The binder, a nanobody, covered a largely helical patch of an FMN dependent NADH:quinone oxidoreductase from Bacillales. A tryptophan and several aliphatic side chains formed its hydrophobic centre, bordered by glutamates and a loop carrying a lysine.

Target sequence: MKVLYINSNPKPLDQSFGLRLGRHFLNELSNQNENIEIETVNLYEENIPLIDADVLDAWGKLAAGLELSPSQVEKTTRMGEILEQFLSADMYVFNTPMWNLSYPPMLKAYIDNVVMAGKTFKYTENGPQGLLGEKTAVHIQSRGGVYSEGPAQSFEFTNGYLRGVMAFIGITDYHHVYTEGMAAAPDRAEDILDAARETASVLAKELVSAKRNA

Starting binder: QLQLQESGPGLVKPSETLSLTCTVSGGIFNHYFIYWSWIRQPPGKGLEWIGHINYKGSTDYNPSLENRVTISVDTSKNQFSLKLSSVTAADTAVYYCAREVFGIIGFPPSEYRGQGTLVTVSS

The predicted pose of the binder on its target:
């Protein structure tokens, strides 16, 4: 089983509850099965091309069978490498903090590289259909406030988007593990994190067991 | 100017292997977002996608054919090939090679298809 760990958090590990939660989840996966291959993508350290005017022009040229400029070759080759890496994995673990009620912009840039007509979804007479129905997604998140309940619940735009995009490409086996409220209760932050770690451990065991029996 | 040319035997005996080569001239051959595909059209029927390959050798096959299909690429000659084993009369069709470019937001997928070659499976 190959796991792709997609990290959108540029903080050091020791300065992020979300990164510590993600590390715990990955360790639990490896403890359950030593043969699990984990590949890490650090979105703020790697070249993740944006869809910009240069890329749009490159796609027009590709469709027409025309030659690309050197910059266009470089960008579109890197976009292809990202997509092939994504397709090669069985499980995706997204580590996303909440920034301004949403996820970091480099996560959107990454998503734009993996939502591809003909590879991760296709158009049909009945509308778009996802192609990745046998894969699993896990969303690991930290958020300073409480968004799972109460009046701020309607401002939670991260999980709904990522779940929706995963479903669009056919991934309905989607799980969200979060730690929240640490900013409002810093004296309890480690206890809050420990509760999320227990949830992550249970999930990791369940997911490894399900893949062995699939 | 991009050109795709199918070549290979037009007649194949039942139970043998159908083998075709597509030679590509013009345009880019080696690119991650370009897939080189085989498509067929049996007499009186619609187009059926067989499978495709990129220049790195990554393949996807039609599940209904995957046990009998091998697609390969030779980047030194700008060629890709189809082998379809254990053929029957149902495999009689016009076979096309094609170039597929997959879509991003704002650009739908595109296809450039060769002229096609008839392959008949008969005793």
């Amino acid at each position: 089983m190959k796991v792709l760990y997609i990290n959108s958090n540029p903080k050091p590990l020791d300065q992020s509850f979300g990164l510590r939660l993600g590390r715990h989840f990955l360790n639990e996966l490896s403890n359950q099965n030593e043969n699990i291959e984990i590949e890490t993508v650090n979105l703020y350290e790697e070249n993740i091309p944006l869809i910009d005017a240069d890329v749009l022009d490159a796609w027009g040229k590709l469709a027409a069978g025309l030659e690309l400029s050197p910059s266009q070759v470089e960008k579109t080759t890197r976009m292809g490498e990202i997509l092939e890496q994504f397709l090669s994995a069985d499980m995706y673990v997204f580590n996303t903090p909440m920034w301004n009620l949403s996820y970091p912009p480099m996560l959107k840039a990454y998503i734009d590289n993996v939502v591809m007509a003909g590879k991760t979804f296709k158009y049909t007479e009945n509308g778009p259909q996802g192609l990745l129905g046998e894969k699993t997604a896990v969303h690991i998140q930290s958020r300073g406030g409480v968004y799972s309940e109460g009046p701020a619940q309607s401002f939670e735009f991260t999980n709904g988007y990522l779940r929706g995009v995963m479903a669009f490409i056919g991934i309905t086996d989607y799980h969200h593990v979060y730690t929240e409220g640490m900013a409002a209760a810093p004296d309890r932050a480690e206890d809050i994190l420990d509760a999320a770690r227990e949830t992550a451990s249970v999930l990791a065991k369940e997911l490894v067991s399900a893949k062995r029996n699939a | 100017q991009l050109q795709l040319q199918e070549s290979g035997p037009g007649l194949v005996k039942p139970s043998e292997t159908l083998s075709l080569t597509c030679t590509v001239s013009g345009g880019i051959f080696n690119h991650y977002f370009i897939y080189w595909s085989w498509i067929r059209q049996p007499p009186g029927k619609g187009l059926e996608w067989i499978g495709h390959i990129n220049y790195k050798g990554s393949t996807d096959y039609n599940p209904s054919l995957e046990n009998r299909v091998t697609i390969s690429v030779d980047t030194s000659k700008n060629q890709f090939s189809l082998k379809l084993s254990s053929v029957t009369a149902a495999d009689t069709a016009v076979y096309y090679c094609a170039r597929e470019v997959f879509g991003i937001i704002g650009f739908p997928p595109s296809e450039y298809r060769g002229q096609g070659t008839l392959v008949t499976v008969s005793s």

All structures and outcomes here were predicted by computation, and none was tested experimentally. Numbering is sequential along each chain and follows no antibody scheme.

At the start, the binder's CDR1 lay along target T76 to E84, while CDR3 spanned target W59 and the loop from M116 to K119. Each step edited the best design so far, called the reference.

Step 1 made H31T+R99T+F107Q, which was predicted to weaken binding greatly. Binder H31 had hydrogen bonded to target T76, R99 had bonded to the backbone of target L62 and A63, and F107 had rested on target L56, W59 and G60. The variant could not be placed reliably, and the loss could not be assigned to any one edit.

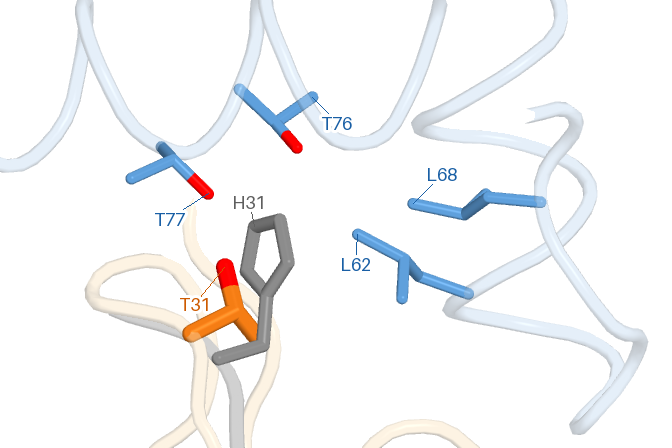
H31T beside target L62, L68, T76 and T77, with the old side chain gray, the new one orange and target residues blue. Each close-up shows one of several predicted models, with close polar atoms joined by dashes; the text counts only contacts that most of the models share.

Step 2, G103V, gave a predicted gain in affinity. This CDR3 position kept its backbone hydrogen bond to target A117, and the valine added contact with target W59, a plausible source of the gain. Binder Y32 also shifted, leaving target T77 and E81 for L83, K119 and a hydrogen bond to E84. G103V was carried forward.

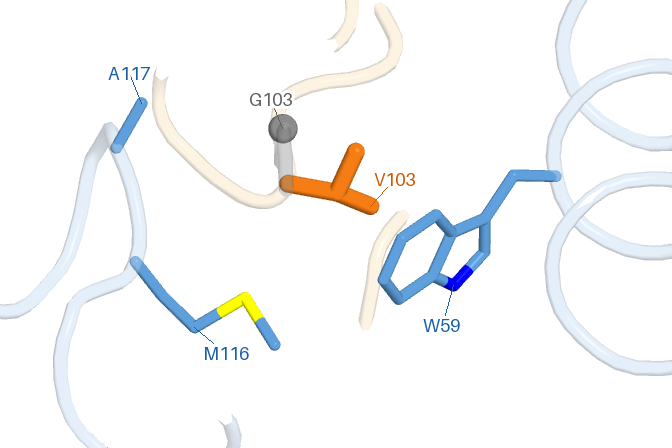
G103V with target W59, M116 and A117.

After F102L in step 3, modelled binding was sharply reduced. The binder's phenylalanine had lain against target A117, and with leucine no dependable pose emerged. The ring may have supported this version of CDR3, although its modest contact hardly explained so large a loss.

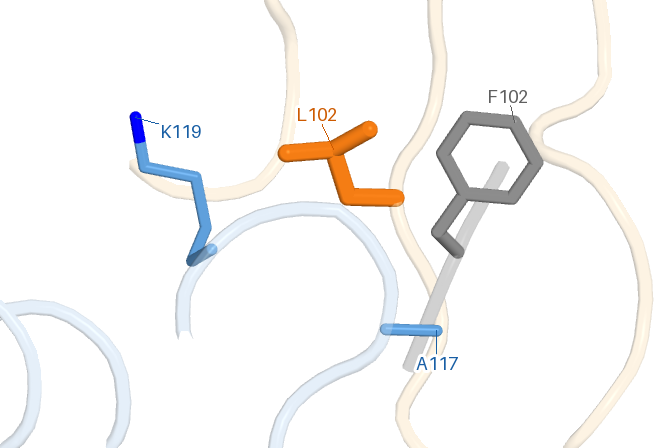
F102L with target A117 and K119.

Relative to the reference, Y35Q in step 4 weakened the predicted association. The CDR1 tyrosine had leaned on target K119, which glutamine only grazed, suggesting that a ring better covered the lysine's aliphatic stem. Target E84 gained a salt bridge from binder K56 but lost its hydrogen bond from Y32.

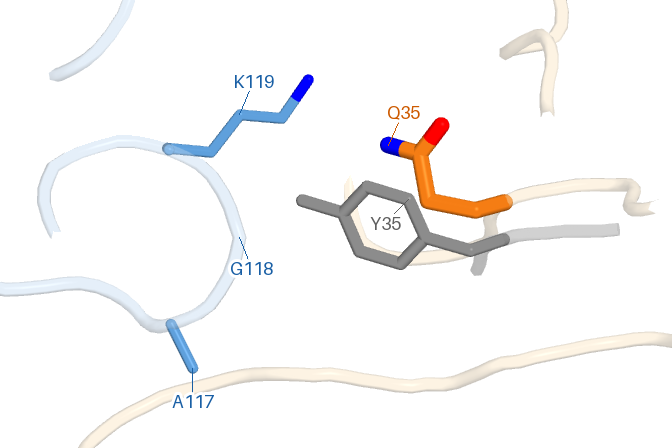
Y35Q with target A117, G118 and K119.

Computed affinity following F107G, step 5, decreased steeply. Glycine removed a CDR3 ring that had covered target L56 and W59, and the binder's placement became uncertain. Lost packing or added loop freedom could have been responsible in this background.

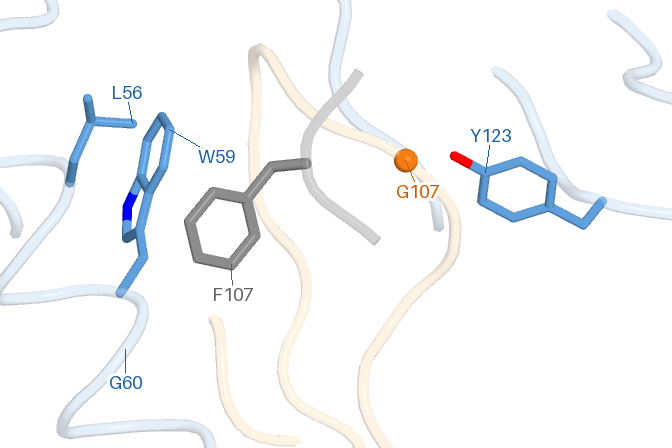
F107G, with the variant laid onto the earlier design's pose, near target L56, W59, G60 and Y123.

The S110M variant of step 6 came out far behind the reference in predicted affinity. Binder S110 had sat against target A63, and methionine yielded no trustworthy pose. The longer side chain may not have fitted so close to the helix.

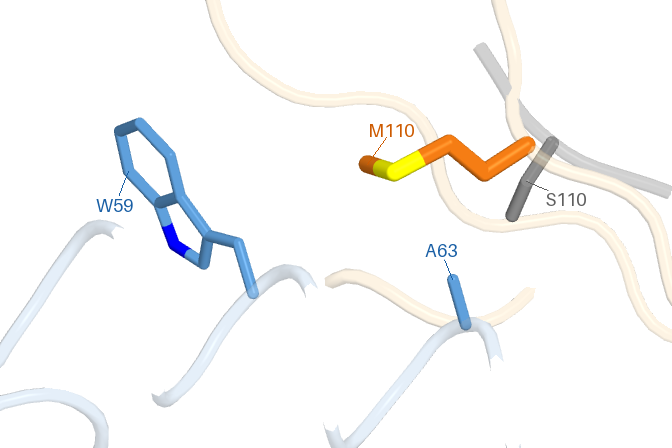
S110M with target W59 and A63.

Step 7, I105W, was expected to weaken binding. The CDR3 isoleucine had touched target F121 and F168; tryptophan kept both and reached Y123 and P128 as well. Meanwhile binder F33 exchanged target M79 for L62. The broader contact did not pay, perhaps because accommodating the ring disturbed the fit elsewhere.

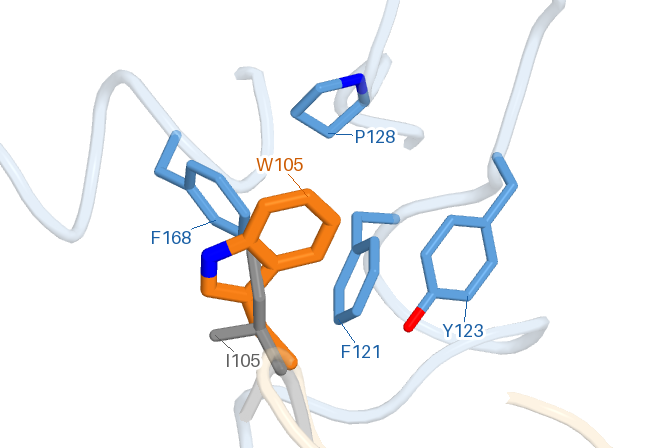
I105W with target F121, Y123, P128 and F168.

Step 8, Y32F+I104G+F107G, brought a large predicted loss of affinity. Binder Y32, which had hydrogen bonded to target E84, lost its hydroxyl. The glycines stripped away the side chains of I104, previously against target I51, W59 and M116, and F107, previously against L56 and W59. No reliable pose remained. Lost hydrophobic surface was a likely cause, though the edits were not separated.

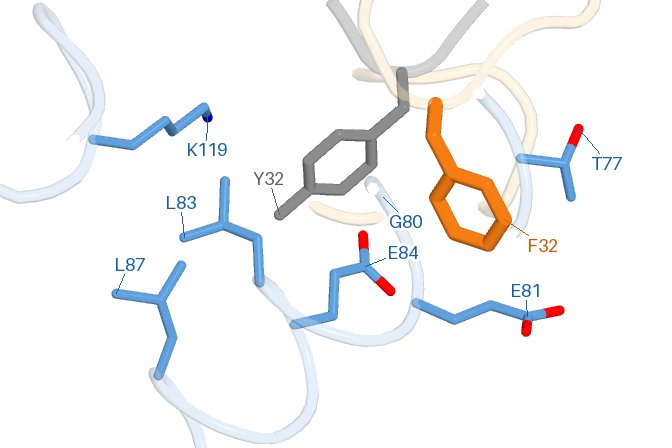
Y32F with target T77, G80, E81, L83, E84, L87 and K119.

After R99W+V101I+F102Y in step 9, modelled binding was reduced. Binder W99 only brushed target L62, where arginine had hydrogen bonded to the backbone of L62 and A63. Binder I101 kept target L62 but lost A63, as S110 also lost A63, and Y102 stayed on target A117. The missing hydrogen bonds were a reasonable suspect among these changes.

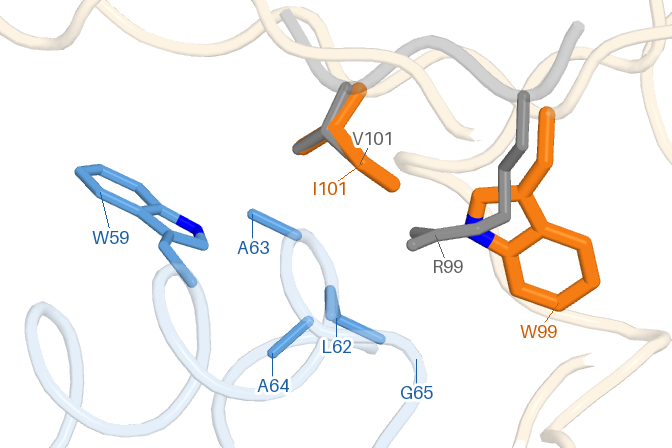
R99W and V101I with target W59, L62, A63, A64 and G65.

Relative to the reference, R99Y in step 10 greatly weakened the predicted association and left the pose unresolved. This isolated binder R99. Arginine is well suited to donating hydrogen bonds to carbonyls exposed at a helix end, as around target L62 and A63, and an aromatic side chain probably could not reproduce that geometry.

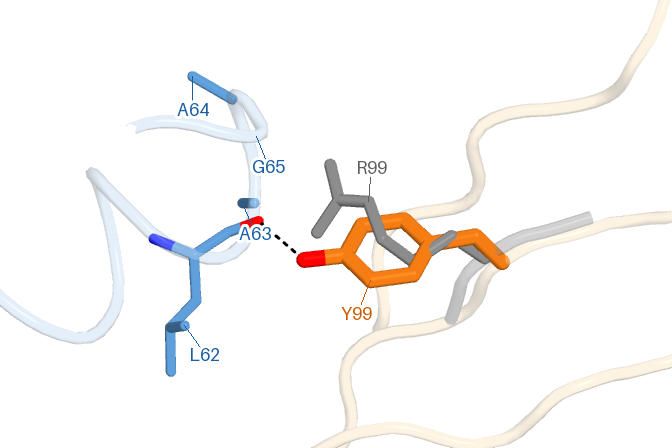
R99Y with target L62, A63, A64 and G65.

Computed affinity following F102L+V103G+I105L, step 11, increased. Binder residue 102 moved from target A117 to G118 and K119, and its backbone hydrogen bonded to W59. The restored G103 gave up the valine's contact with target W59 but kept the backbone bond to A117, while residue 105 turned from target F121 and F168 to I51. In CDR1, F33 gained target W59, and Y32 returned to T77 and E81, losing L83, K119 and its bond to E84.

All three edits were carried forward, with none individually credited. Since F102L alone had fared badly beside V103, glycine may have let the loop settle in a way that accommodated leucine.

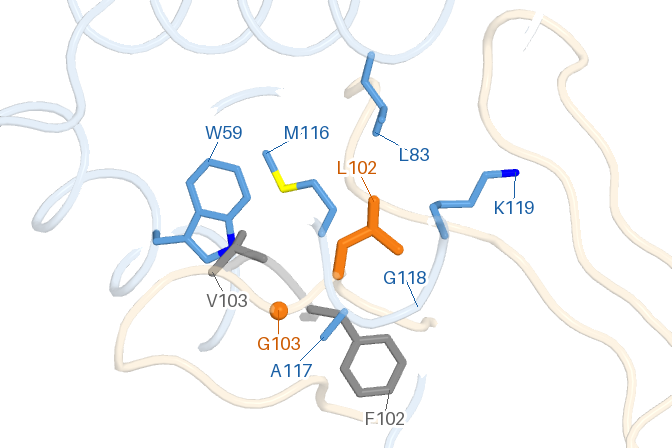
V103G and F102L with target W59, L83, M116, A117, G118 and K119.

The Y32F variant of step 12 came out behind the new reference in predicted affinity. The ring still lay on target T77, G80 and E81 but no longer reached E84, and binder I28 and F107 also lost contacts. The hydroxyl seemed useful on this acidic helix face, even without a steady hydrogen bond.

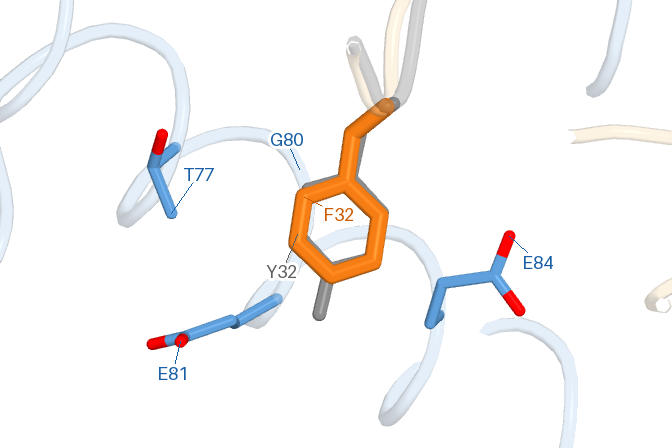
Y32F with target T77, G80, E81 and E84.

Step 13, G27L+Y32F+L105Q, was predicted to weaken binding. Binder residue 27 only skimmed target G65 before and after, and F32 this time kept the tyrosine's neighbours. Q105 left target I51 for F168, and binder R99 lost its bond to target A63. Removing leucine from a hydrophobic contact may have hurt, but Y32F had already been unfavorable alone.

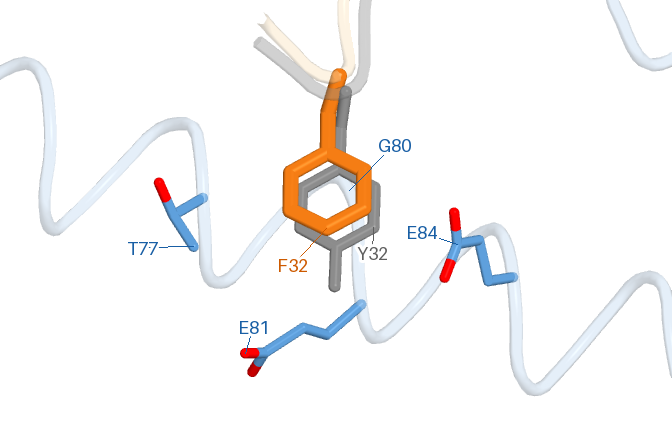
The Y32F edit of this variant with target T77, G80, E81 and E84.

Step 14, F107G, gave a predicted gain in affinity and was carried forward. The ring's contacts with target L56, W59 and G60 disappeared, and the glycine lay at the fringe of A117 and Y123. The backbone of binder G106 now hydrogen bonded to target Y123, while in CDR2, S58 gained a hydrogen bond to target K119 and D60 settled against it.

The same edit had been very costly in step 5, when binder positions 102, 103 and 105 differed. Flexibility at 107 apparently helped only when the rest of the loop could adopt a useful alternative arrangement.

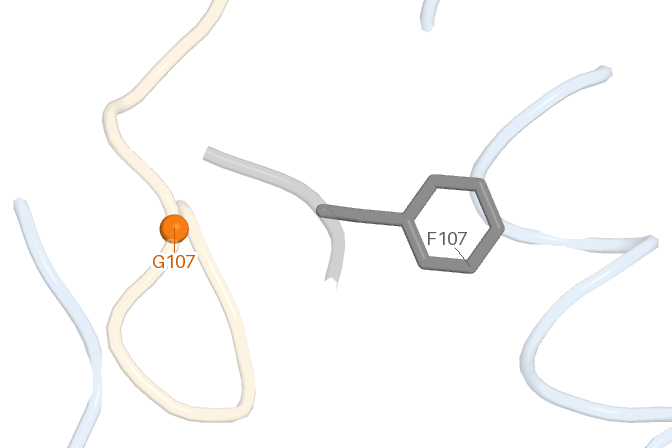
F107G, with the old binder laid onto the new pose and no target residue close enough to be drawn.

After Y32I in step 15, modelled binding was reduced. Tyrosine had covered target T77, G80 and E81, whereas isoleucine met G80 and E84, and neighbouring binder F33 traded target L83 for T76. A flat ring probably suited the shallow surface over G80 better than a branched chain. A new salt bridge from binder K56 to target E84 did not compensate.

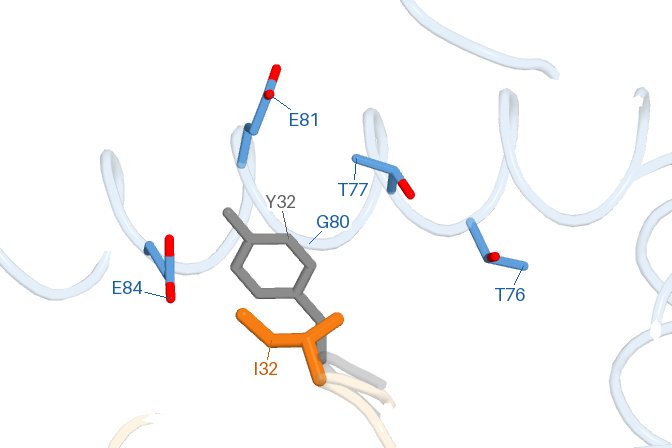
Y32I with target T76, T77, G80, E81 and E84.

Relative to the reference, G27R+F33V+S58T in step 16 greatly weakened the predicted association. Binder F33 had nestled among target W59, M79, G80, L83 and M116, of which valine reached only W59. Binder R27 found no lasting partner, and residue 58 switched its hydrogen bond from target K119 to E84. Underfilling the hydrophobic pocket seemed the likeliest cause, although F33V was never tried alone.

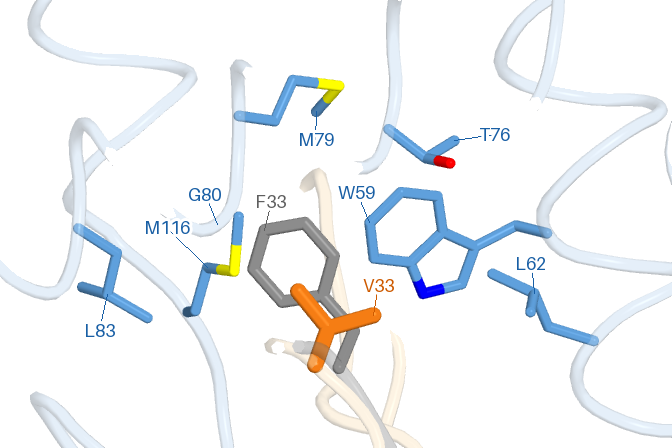
F33V with target W59, L62, T76, M79, G80, L83 and M116.

Computed affinity following V101A, step 17, decreased sharply. The CDR3 valine had pressed against target W59 and L62, while alanine scarcely reached L62 and A63. Trimming the side chain probably left a gap beside the central tryptophan.

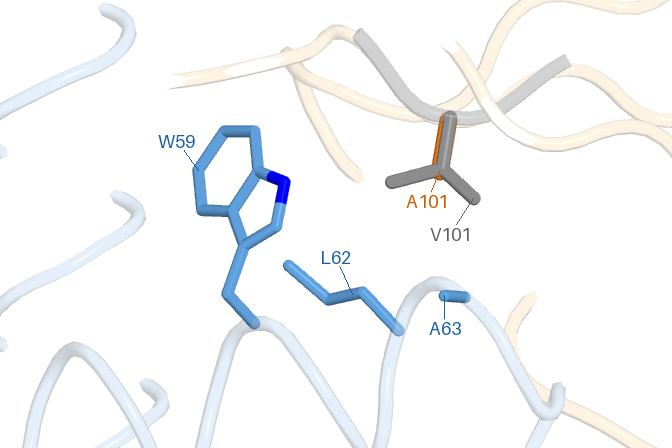
V101A with target W59, L62 and A63.

The L105H variant of step 18 came out far behind the reference in predicted affinity. Leucine had lain against target I51 and D112; histidine instead met F121, Y123 and F168 and hydrogen bonded to Y123. Binder F33 lost target L83, and target K119 lost its bond from S58 and packing from D60. As with tryptophan, a ring here seemed to gain local contacts at the expense of the wider fit.

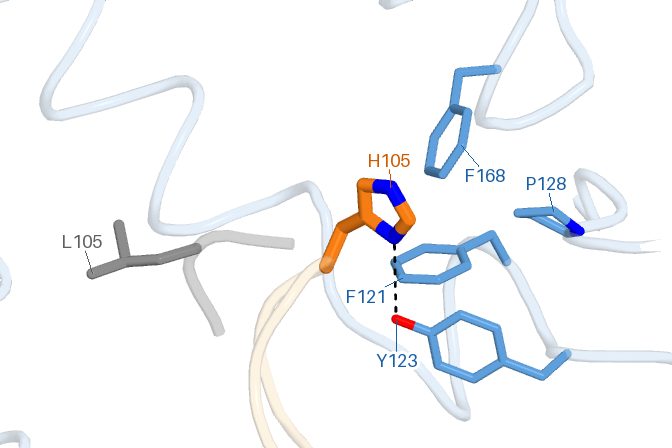
L105H, with the old binder laid onto the new pose, near target F121, Y123, P128 and F168.

The best design was that of step 14, which differed from the start by F102L+I105L+F107G. It ranked far above the start, and its interface was predicted with confidence.

Final binder: QLQLQESGPGLVKPSETLSLTCTVSGGIFNHYFIYWSWIRQPPGKGLEWIGHINYKGSTDYNPSLENRVTISVDTSKNQFSLKLSSVTAADTAVYYCAREVLGILGGPPSEYRGQGTLVTVSS

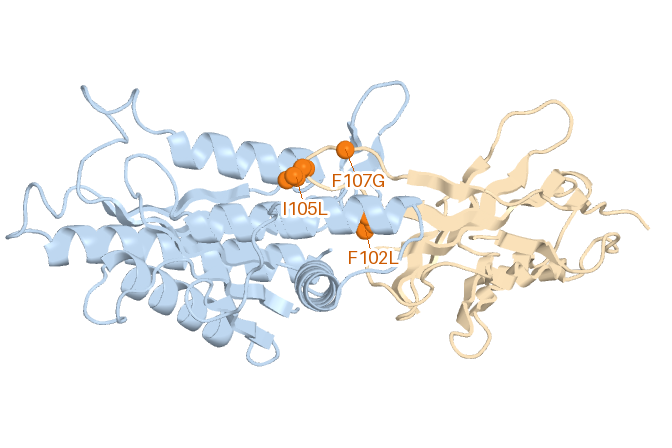
The whole final complex, with the target pale blue, the binder pale orange and side chains that differ from the start as orange spheres.

The predictions favored close hydrophobic cover around target W59: an aromatic ring at binder 33, valine at 101 and isoleucine at 104, with leucine at 105 reaching target I51. Around that core they favored binder R99 for the backbone of target L62 and A63, Y32 on the acidic helix, and Y35, S58 and D60 around target K119. In CDR3, L102 with glycines at 103 and 107 did best, in a loop whose backbone hydrogen bonded to target W59, A117 and Y123.

They disfavored shrinking the core side chains, replacing either of those tyrosines, and placing an aromatic residue at binder 99, tryptophan or histidine at 105, or methionine at 110. Binder positions 102, 103, 105 and 107 were best judged together, because the predicted value of an edit there could reverse with its neighbours.